Redesigning a small helical binder for the loop surface of biphenyl 2,3-dioxygenase

Two histidines give this site its character. They sit in loops beside a greasy stretch of alanine, leucine, isoleucine and proline, so a binder there has to satisfy polar rings and an oily ridge at once. The target is biphenyl 2,3-dioxygenase, or possibly one domain of it, and such histidines belong to the motif that holds an iron-sulfur cluster in Rieske proteins. The structures and outcomes below were all computed, not measured: each effect came from comparing how a structure prediction model scored the interfaces.

Target sequence: MSQTPVAKKSEIAPGTTRKVTLGNTDVLLCNVEGEIYAIEDVCTHDGGELDQGELEGERIMCPRHGAYFDVRTGAALTLPAILPVPSYEVRIEGDDIYVKV

Starting binder sequence: SVNSESLRRVLEAADRINALLQSGDYEKMLEALDELIEKIKEFLKENDDPEEEDVIYWREMFPVYKTSRKHLIRRIQQ

A model of the two together, with the target as the first chain:
Amino acid sequence: MSQTPVAKKSEIAPGTTRKVTLGNTDVLLCNVEGEIYAIEDVCTHDGGELDQGELEGERIMCPRHGAYFDVRTGAALTLPAILPVPSYEVRIEGDDIYVKV
Amino acid sequence: SVNSESLRRVLEAADRINALLQSGDYEKMLEALDELIEKIKEFLKENDDPEEEDVIYWREMFPVYKTSRKHLIRRIQQ
């Protein structure tokens, strides 16, 4: 787990995302109906930033070519994405979000 | 307009990759990706109108899938 909270859950509205940086890794926190998931903020299809895309339920769209990824697992769901993005373990303690990168 | 059979072959190859995306079988994905790349190449050889939407699209996507192939090979070799 991260040594300190990376964000507050109350500051990430359901259906939205928030980018946080832990060391050299950019992480996208995704609030799916109250559940927080964490994936690397990079599209494996083109290296673009997923935080520029829209969260649609449990899927995030890469804005460049419209590839979807499952935010719970990082899995590529549609072409042109083929490889998954890394996903990270999340722990919530009260309002504090911790992530293991 | 485009040759509908060559476009259909591209779309069928793409569907095969879509079916494998969550499989974790990277070697089967590479085989399917190689087929897609070959069908795109054949489509672009048979259809060359630079103003046709499908030609524009697949010309843009050809290098994208070739790059994905390099990344997939790298993943398999790790």

On the target, the histidines are H45 and H65, and the greasy stretch runs from A75 to P84. The starting binder was a 78-residue minibinder. Its helix 1 placed I17, N18 and L21 along L77, T78, L79 and I82. Helix 2 brought M29 and L33 to I82. Helix 3 set E60 and V64 near the histidines, with M61 and Y65 against P80 and its neighbors. Mutations were tried one step at a time, each on the best design so far, called the current lead.

The first step was N18E, on helix 1. N18 packed against the target's L79 and hydrogen-bonded to its backbone. Tagged N18E, the binder was now predicted to bind the target more readily, and it became the current lead. E18 kept both contacts and added packing on T78. The likely reason is length: glutamate reaches further than asparagine.

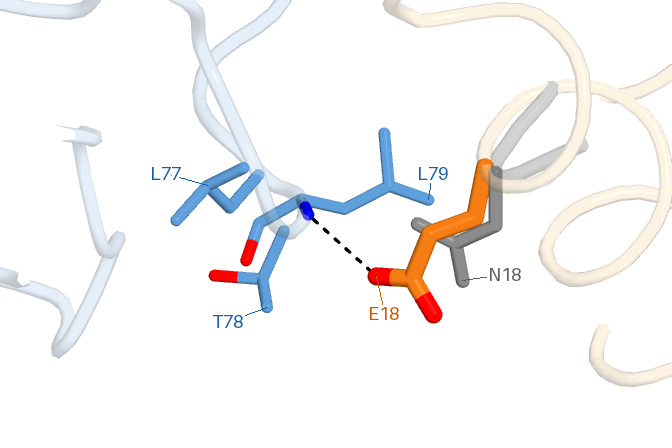
Binder mutation N18E near target residues L77, T78 and L79, with the old side chain in gray, the new one in orange and the target in blue. Here and below, any dashes link polar atoms that lie close in one sampled model; the description keeps to bonds found in a majority of the models.

The next step paired L21F on helix 1 with E60K on helix 3. L21 packed on the target's A76, L77, T78 and I82, while E60 hydrogen-bonded to H65. For the variant L21F with E60K, predicted target affinity versus the current lead was much lower, so the lead stood. The model settled on no reliable placement for the pair, so there were no new contacts to read. A bulkier ring at 21 or a reversed charge at 60 could each be to blame.

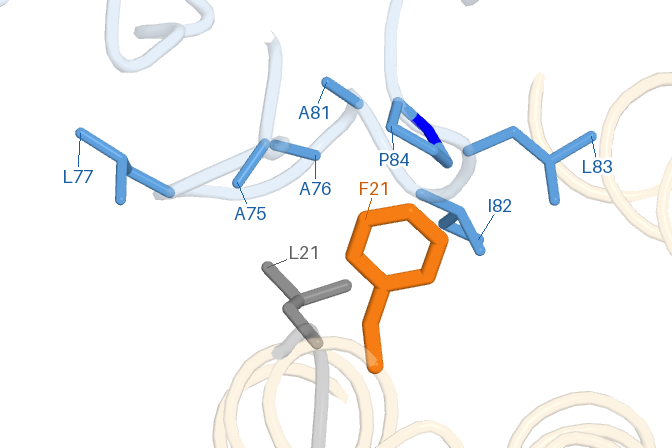
Binder mutation L21F, laid onto the earlier design's pose, near target residues A75, A76, L77, A81, I82, L83 and P84.

L72F came next, toward the end of helix 3. L72 lay close to the target's L83 without a firm contact. L72F was predicted to render the binder far less potent at binding the target, and it was dropped. Yet F72 packed on both I82 and L83, and the only listed loss was E18's packing on T78. The contacts do not account for so large a drop.

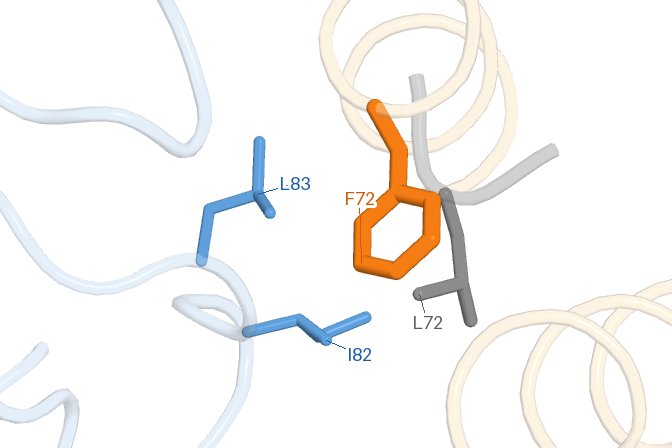
Binder mutation L72F near target residues I82 and L83.

The following step joined I17L on helix 1 with S68Q on helix 3. I17 packed on the target's L79 and I82; S68 sat near P80 and I82 but made little of either. Tagged I17L and S68Q, the binder was now predicted to bind the target more readily, and both mutations were carried forward. L17 kept the contacts of I17. Q68 packed on H45 and I82 and hydrogen-bonded to the backbone of P80 and I82. L21 gained L79, while M29 lost I82 and Y65 lost L79. The longer, polar glutamine probably helped, though the pairing leaves the share of I17L unknown.

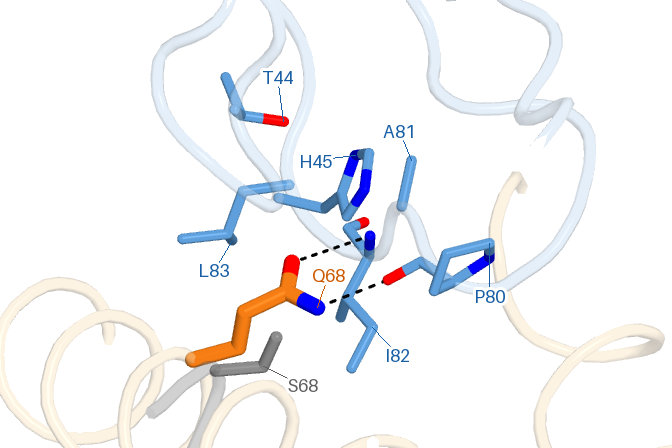
Binder mutation S68Q near target residues T44, H45, P80, A81, I82 and L83.

Position 18 was then revisited with E18Q, which removed a negative charge while keeping the side chain's length. E18 packed on the target's T78 and L79 and hydrogen-bonded to the backbone of L79. For variant E18Q, predicted target affinity versus the current lead was similar, so E18 stayed. Q18 hydrogen-bonded to the backbone of both L77 and L79 but gave up T78, and L21 lost A76 and L77. The charge itself seemed to matter little here.

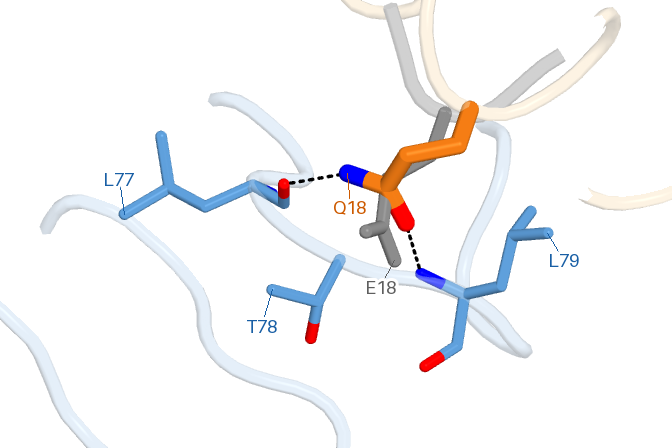
Binder mutation E18Q near target residues L77, T78 and L79.

Two helix 3 positions changed together in E60H with Q68L. E60 hydrogen-bonded to the target's H65; Q68 packed on H45 and I82 and hydrogen-bonded to the backbone of P80 and I82. The pair was predicted to render the binder less potent at binding the target, and the lead was unchanged. H60 still hydrogen-bonded to H65. L68 packed on H45, P80 and I82 but, having no polar group, lost both hydrogen bonds. That loss may explain the decline, although E60H cannot be excluded.

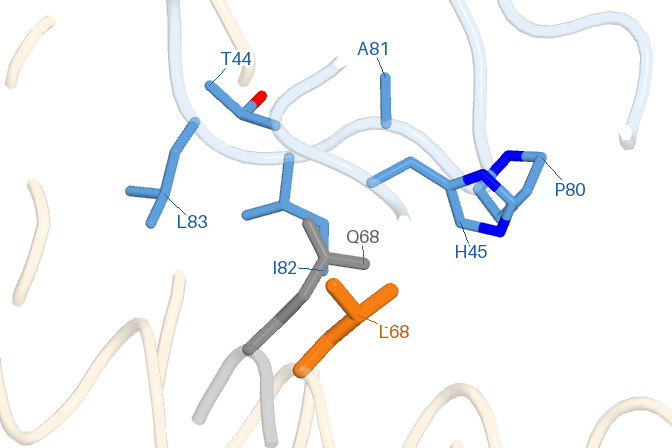
Binder mutation Q68L near target residues T44, H45, P80, A81, I82 and L83.

Next came L21F with Q68Y. In the lead, L21 touched the target's A76, L77, T78, L79 and I82, and Q68 had the contacts just described. Tagged L21F and Q68Y, the binder was now predicted to bind the target far less readily, and neither mutation was kept. Again the model gave no dependable placement. Both changes put a bulky ring where a slimmer side chain had fitted, and the test cannot say which did more harm.

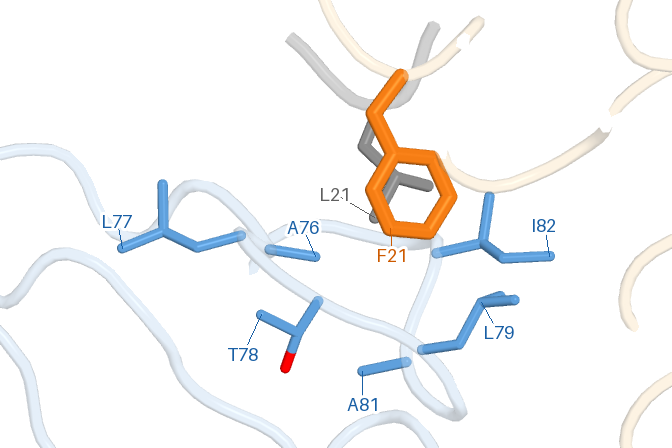
Binder mutation L21F near target residues A76, L77, T78, L79, A81 and I82.

E5A, near the start of helix 1, tested a residue with no lasting contact with the target. For variant E5A, predicted target affinity versus the current lead was similar, and E5 was retained. A5 made no lasting contact either, and the one listed change was L21 losing L77. A position away from the interface would be expected to have little direct influence.

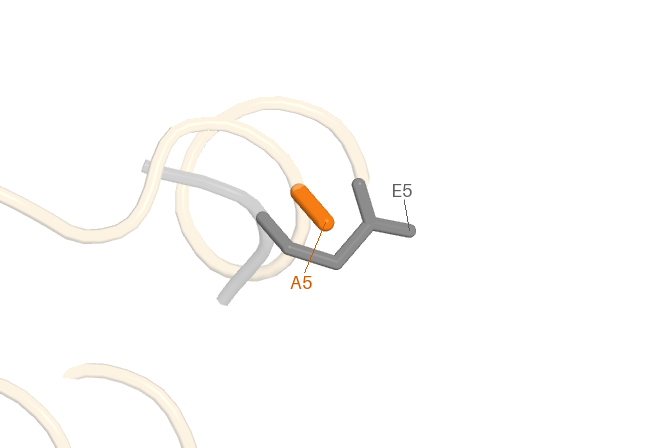
Binder mutation E5A, with no target residue close enough to be drawn.

M61E placed an acid on helix 3 where a greasy side chain had packed on the target's H65 and P80. M61E was predicted to render the binder more potent at binding the target, and it joined the current lead. E61 hydrogen-bonded to H45, and H71 and L72 now packed on L83, while E60 lost its hydrogen bond to H65. An acidic, polar side chain probably suits a histidine better than methionine does.

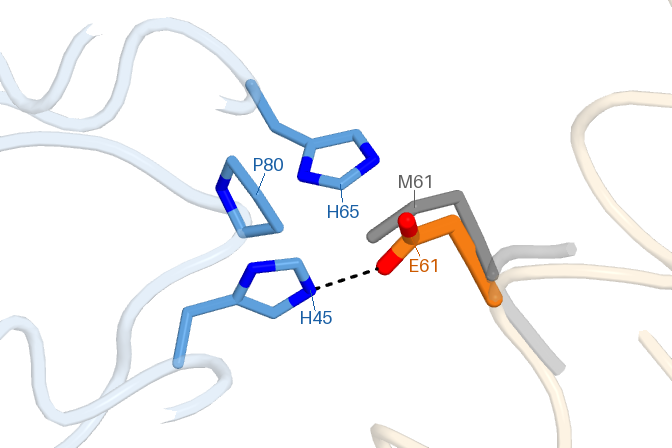
Binder mutation M61E near target residues H45, H65 and P80.

The same position was tested with E61L, replacing the acid that hydrogen-bonded to the target's H45. Tagged E61L, the binder was now predicted to bind the target less readily, so E61 stayed. L61 packed on H65 and P80, and E60 recovered its hydrogen bond to H65, but H71 and L72 lost L83. Leucine cannot hydrogen-bond to H45 through its side chain, which is the likeliest cost.

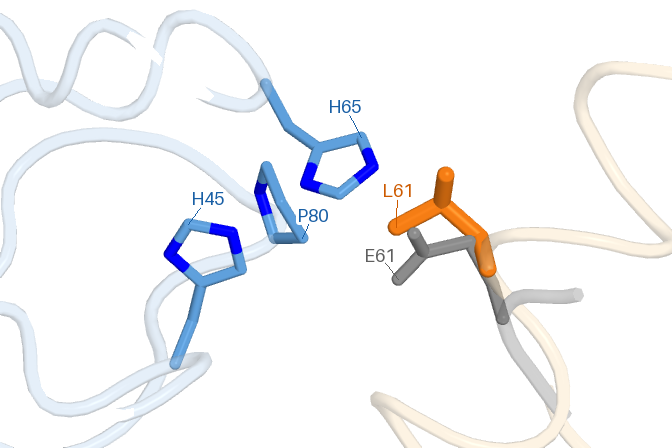
Binder mutation E61L near target residues H45, H65 and P80.

M29Y turned to helix 2, where M29 came near the target's I82 without packing firmly. For variant M29Y, predicted target affinity versus the current lead was much lower, and M29 remained. No trustworthy placement emerged. Tyrosine's bulk and rigid ring may not have fitted, but there are no contacts to confirm it.

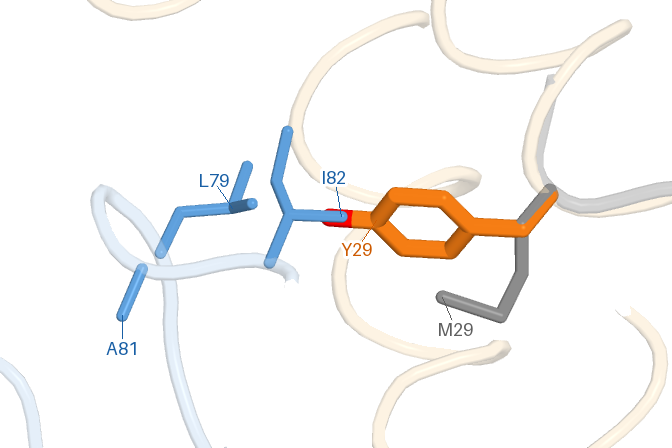
Binder mutation M29Y, laid onto the earlier design's pose, near target residues L79, A81 and I82.

L36E on helix 2 was combined with E61Q on helix 3. L36 lay near the target's L79 with little contact, and E61 hydrogen-bonded to H45. The pair was predicted to render the binder far less potent at binding the target, and the lead held. With no reliable placement, the cause stays open; a charge replacing greasy L36 is one candidate, and the loss of charge at 61 another.

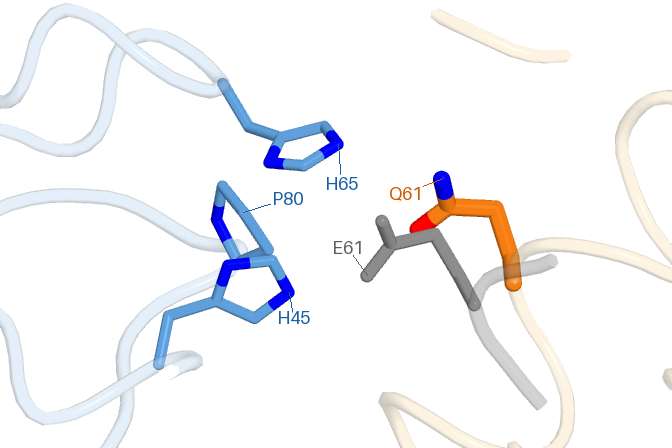
Binder mutation E61Q, laid onto the earlier design's pose, near target residues H45, H65 and P80.

E61M with Q68S put the starting residues back at both positions. E61 hydrogen-bonded to the target's H45; Q68 packed on H45 and I82 and hydrogen-bonded to the backbone of P80 and I82. Tagged E61M and Q68S, the binder was now predicted to bind the target less readily, so neither was adopted. M61 packed on P80 alone, and S68 only grazed P80 and I82. Lost polar contacts probably account for the drop, in unknown shares.

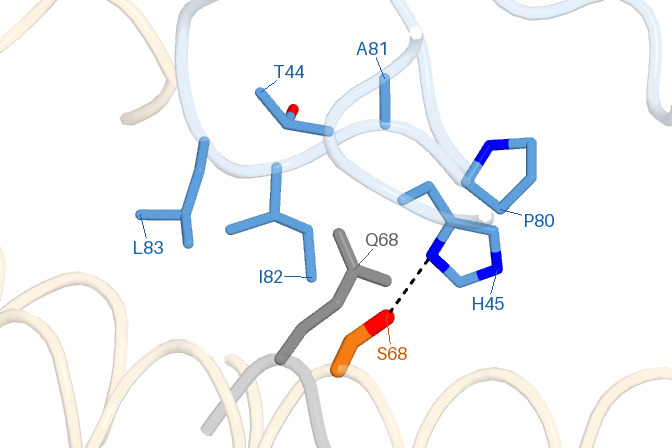
Binder mutation Q68S near target residues T44, H45, P80, A81, I82 and L83.

L21A trimmed the side chain that touched the target's A76, L77, T78, L79 and I82. For variant L21A, predicted target affinity versus the current lead was much lower, and L21 was kept. A21 made only slight contact with A76 and I82, while Y65 lost I82 and H71 lost L83. Alanine is probably too small to fill the space.

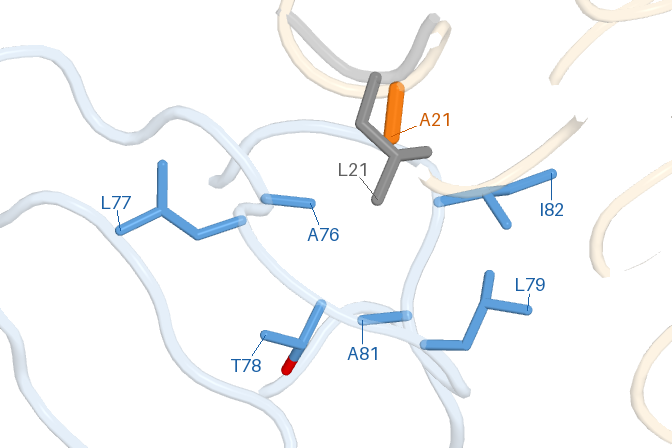
Binder mutation L21A near target residues A76, L77, T78, L79, A81 and I82.

L33Y, on helix 2, replaced a leucine that packed on the target's I82. L33Y was predicted to render the binder far less potent at binding the target, and L33 stayed. The model found no convincing placement. A larger ring with a polar end may suit this greasy contact poorly.

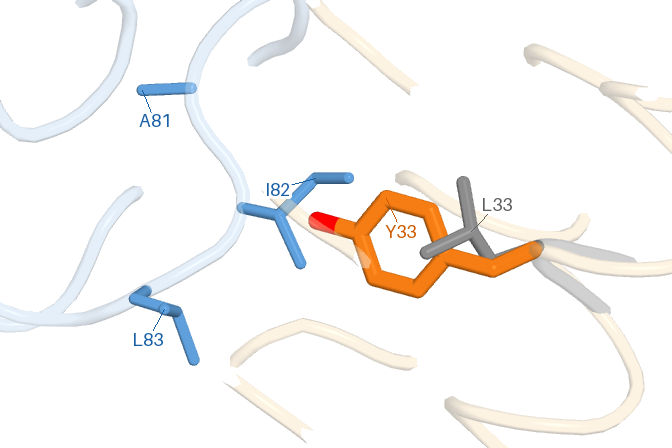
Binder mutation L33Y, laid onto the earlier design's pose, near target residues A81, I82 and L83.

Q68E changed charge while barely altering size. Q68 packed on the target's H45 and I82 and hydrogen-bonded to the backbone of P80 and I82. Tagged Q68E, the binder was now predicted to bind the target less readily, and Q68 was retained. E68 kept the packing and the hydrogen bond to I82 but lost the one to P80; H71 also lost L83. With size nearly constant, the added negative charge is the likely culprit.

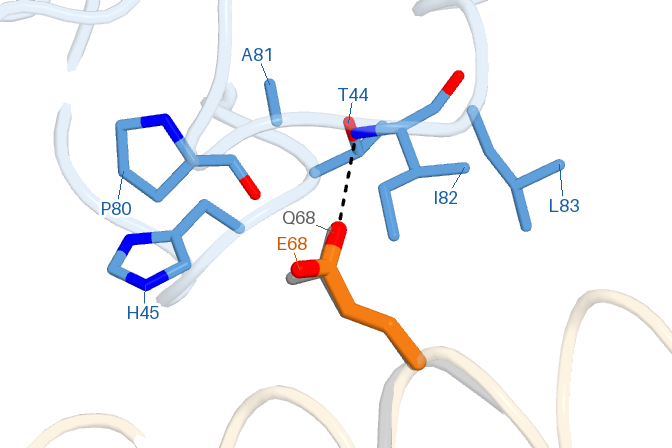
Binder mutation Q68E near target residues T44, H45, P80, A81, I82 and L83.

E18M was tried with L33W. E18 packed on the target's T78 and L79 and hydrogen-bonded to the backbone of L79; L33 packed on I82. For the variant E18M with L33W, predicted target affinity versus the current lead was much lower, and both were rejected. No dependable placement was found. Methionine cannot replace glutamate's side-chain hydrogen bond, and tryptophan is far bulkier than leucine, but the two effects were not separated.

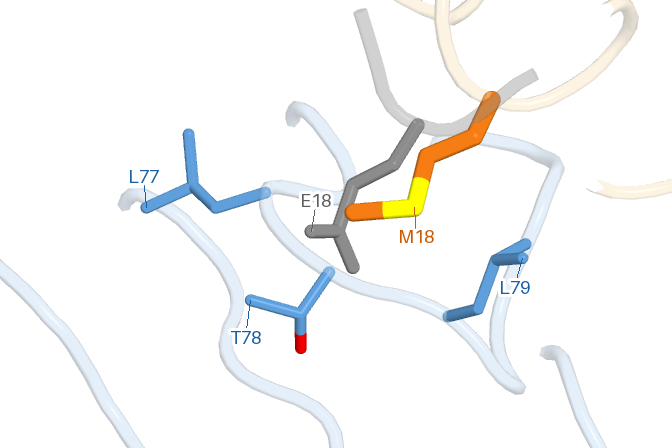
Binder mutation E18M near target residues L77, T78 and L79.

The best design was therefore the one carrying I17L, N18E, M61E and S68Q, with predicted binding far stronger than that of the starting binder.

Final binder sequence: SVNSESLRRVLEAADRLEALLQSGDYEKMLEALDELIEKIKEFLKENDDPEEEDVIYWREEFPVYKTQRKHLIRRIQQ

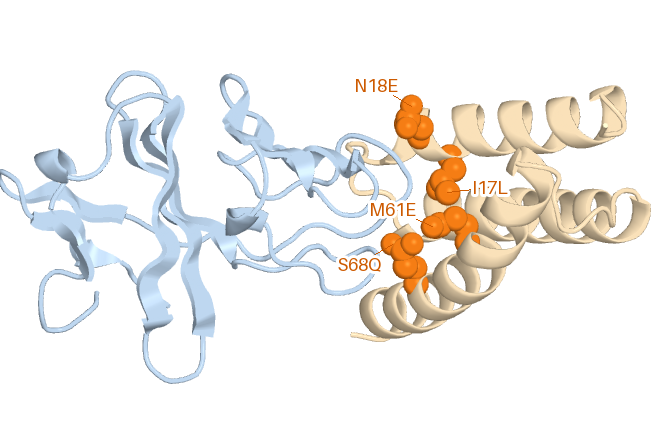
The whole final complex, with the target in pale blue, the binder in pale orange and the side chains that differ from the start as orange spheres.

Taken together, the predictions favored a binder that fills the target's greasy ridge with leucines and meets its polar spots with well-placed polar groups. Position 21 carried much of the interface and favored leucine: alanine alone was costly, and phenylalanine failed both times, though always beside another mutation. Position 33 favored leucine against I82, and tyrosine there should be avoided. M29 and L72 looked equally unwelcoming to the aromatic rings tried, even though F72 gained contacts.

Position 18 favored a long polar side chain that reaches the backbone of L79, with glutamate and glutamine predicted about equal. Position 61 favored glutamate facing H45; leucine alone was worse, while methionine and glutamine were tested only in pairs. Position 68 favored glutamine, which is long, polar and uncharged; glutamate alone was worse, and leucine, serine and tyrosine did no better in pairs. Leucine at 17 fitted L79 and I82, but its own benefit was never isolated. Whether any of these designs truly binds remains unknown.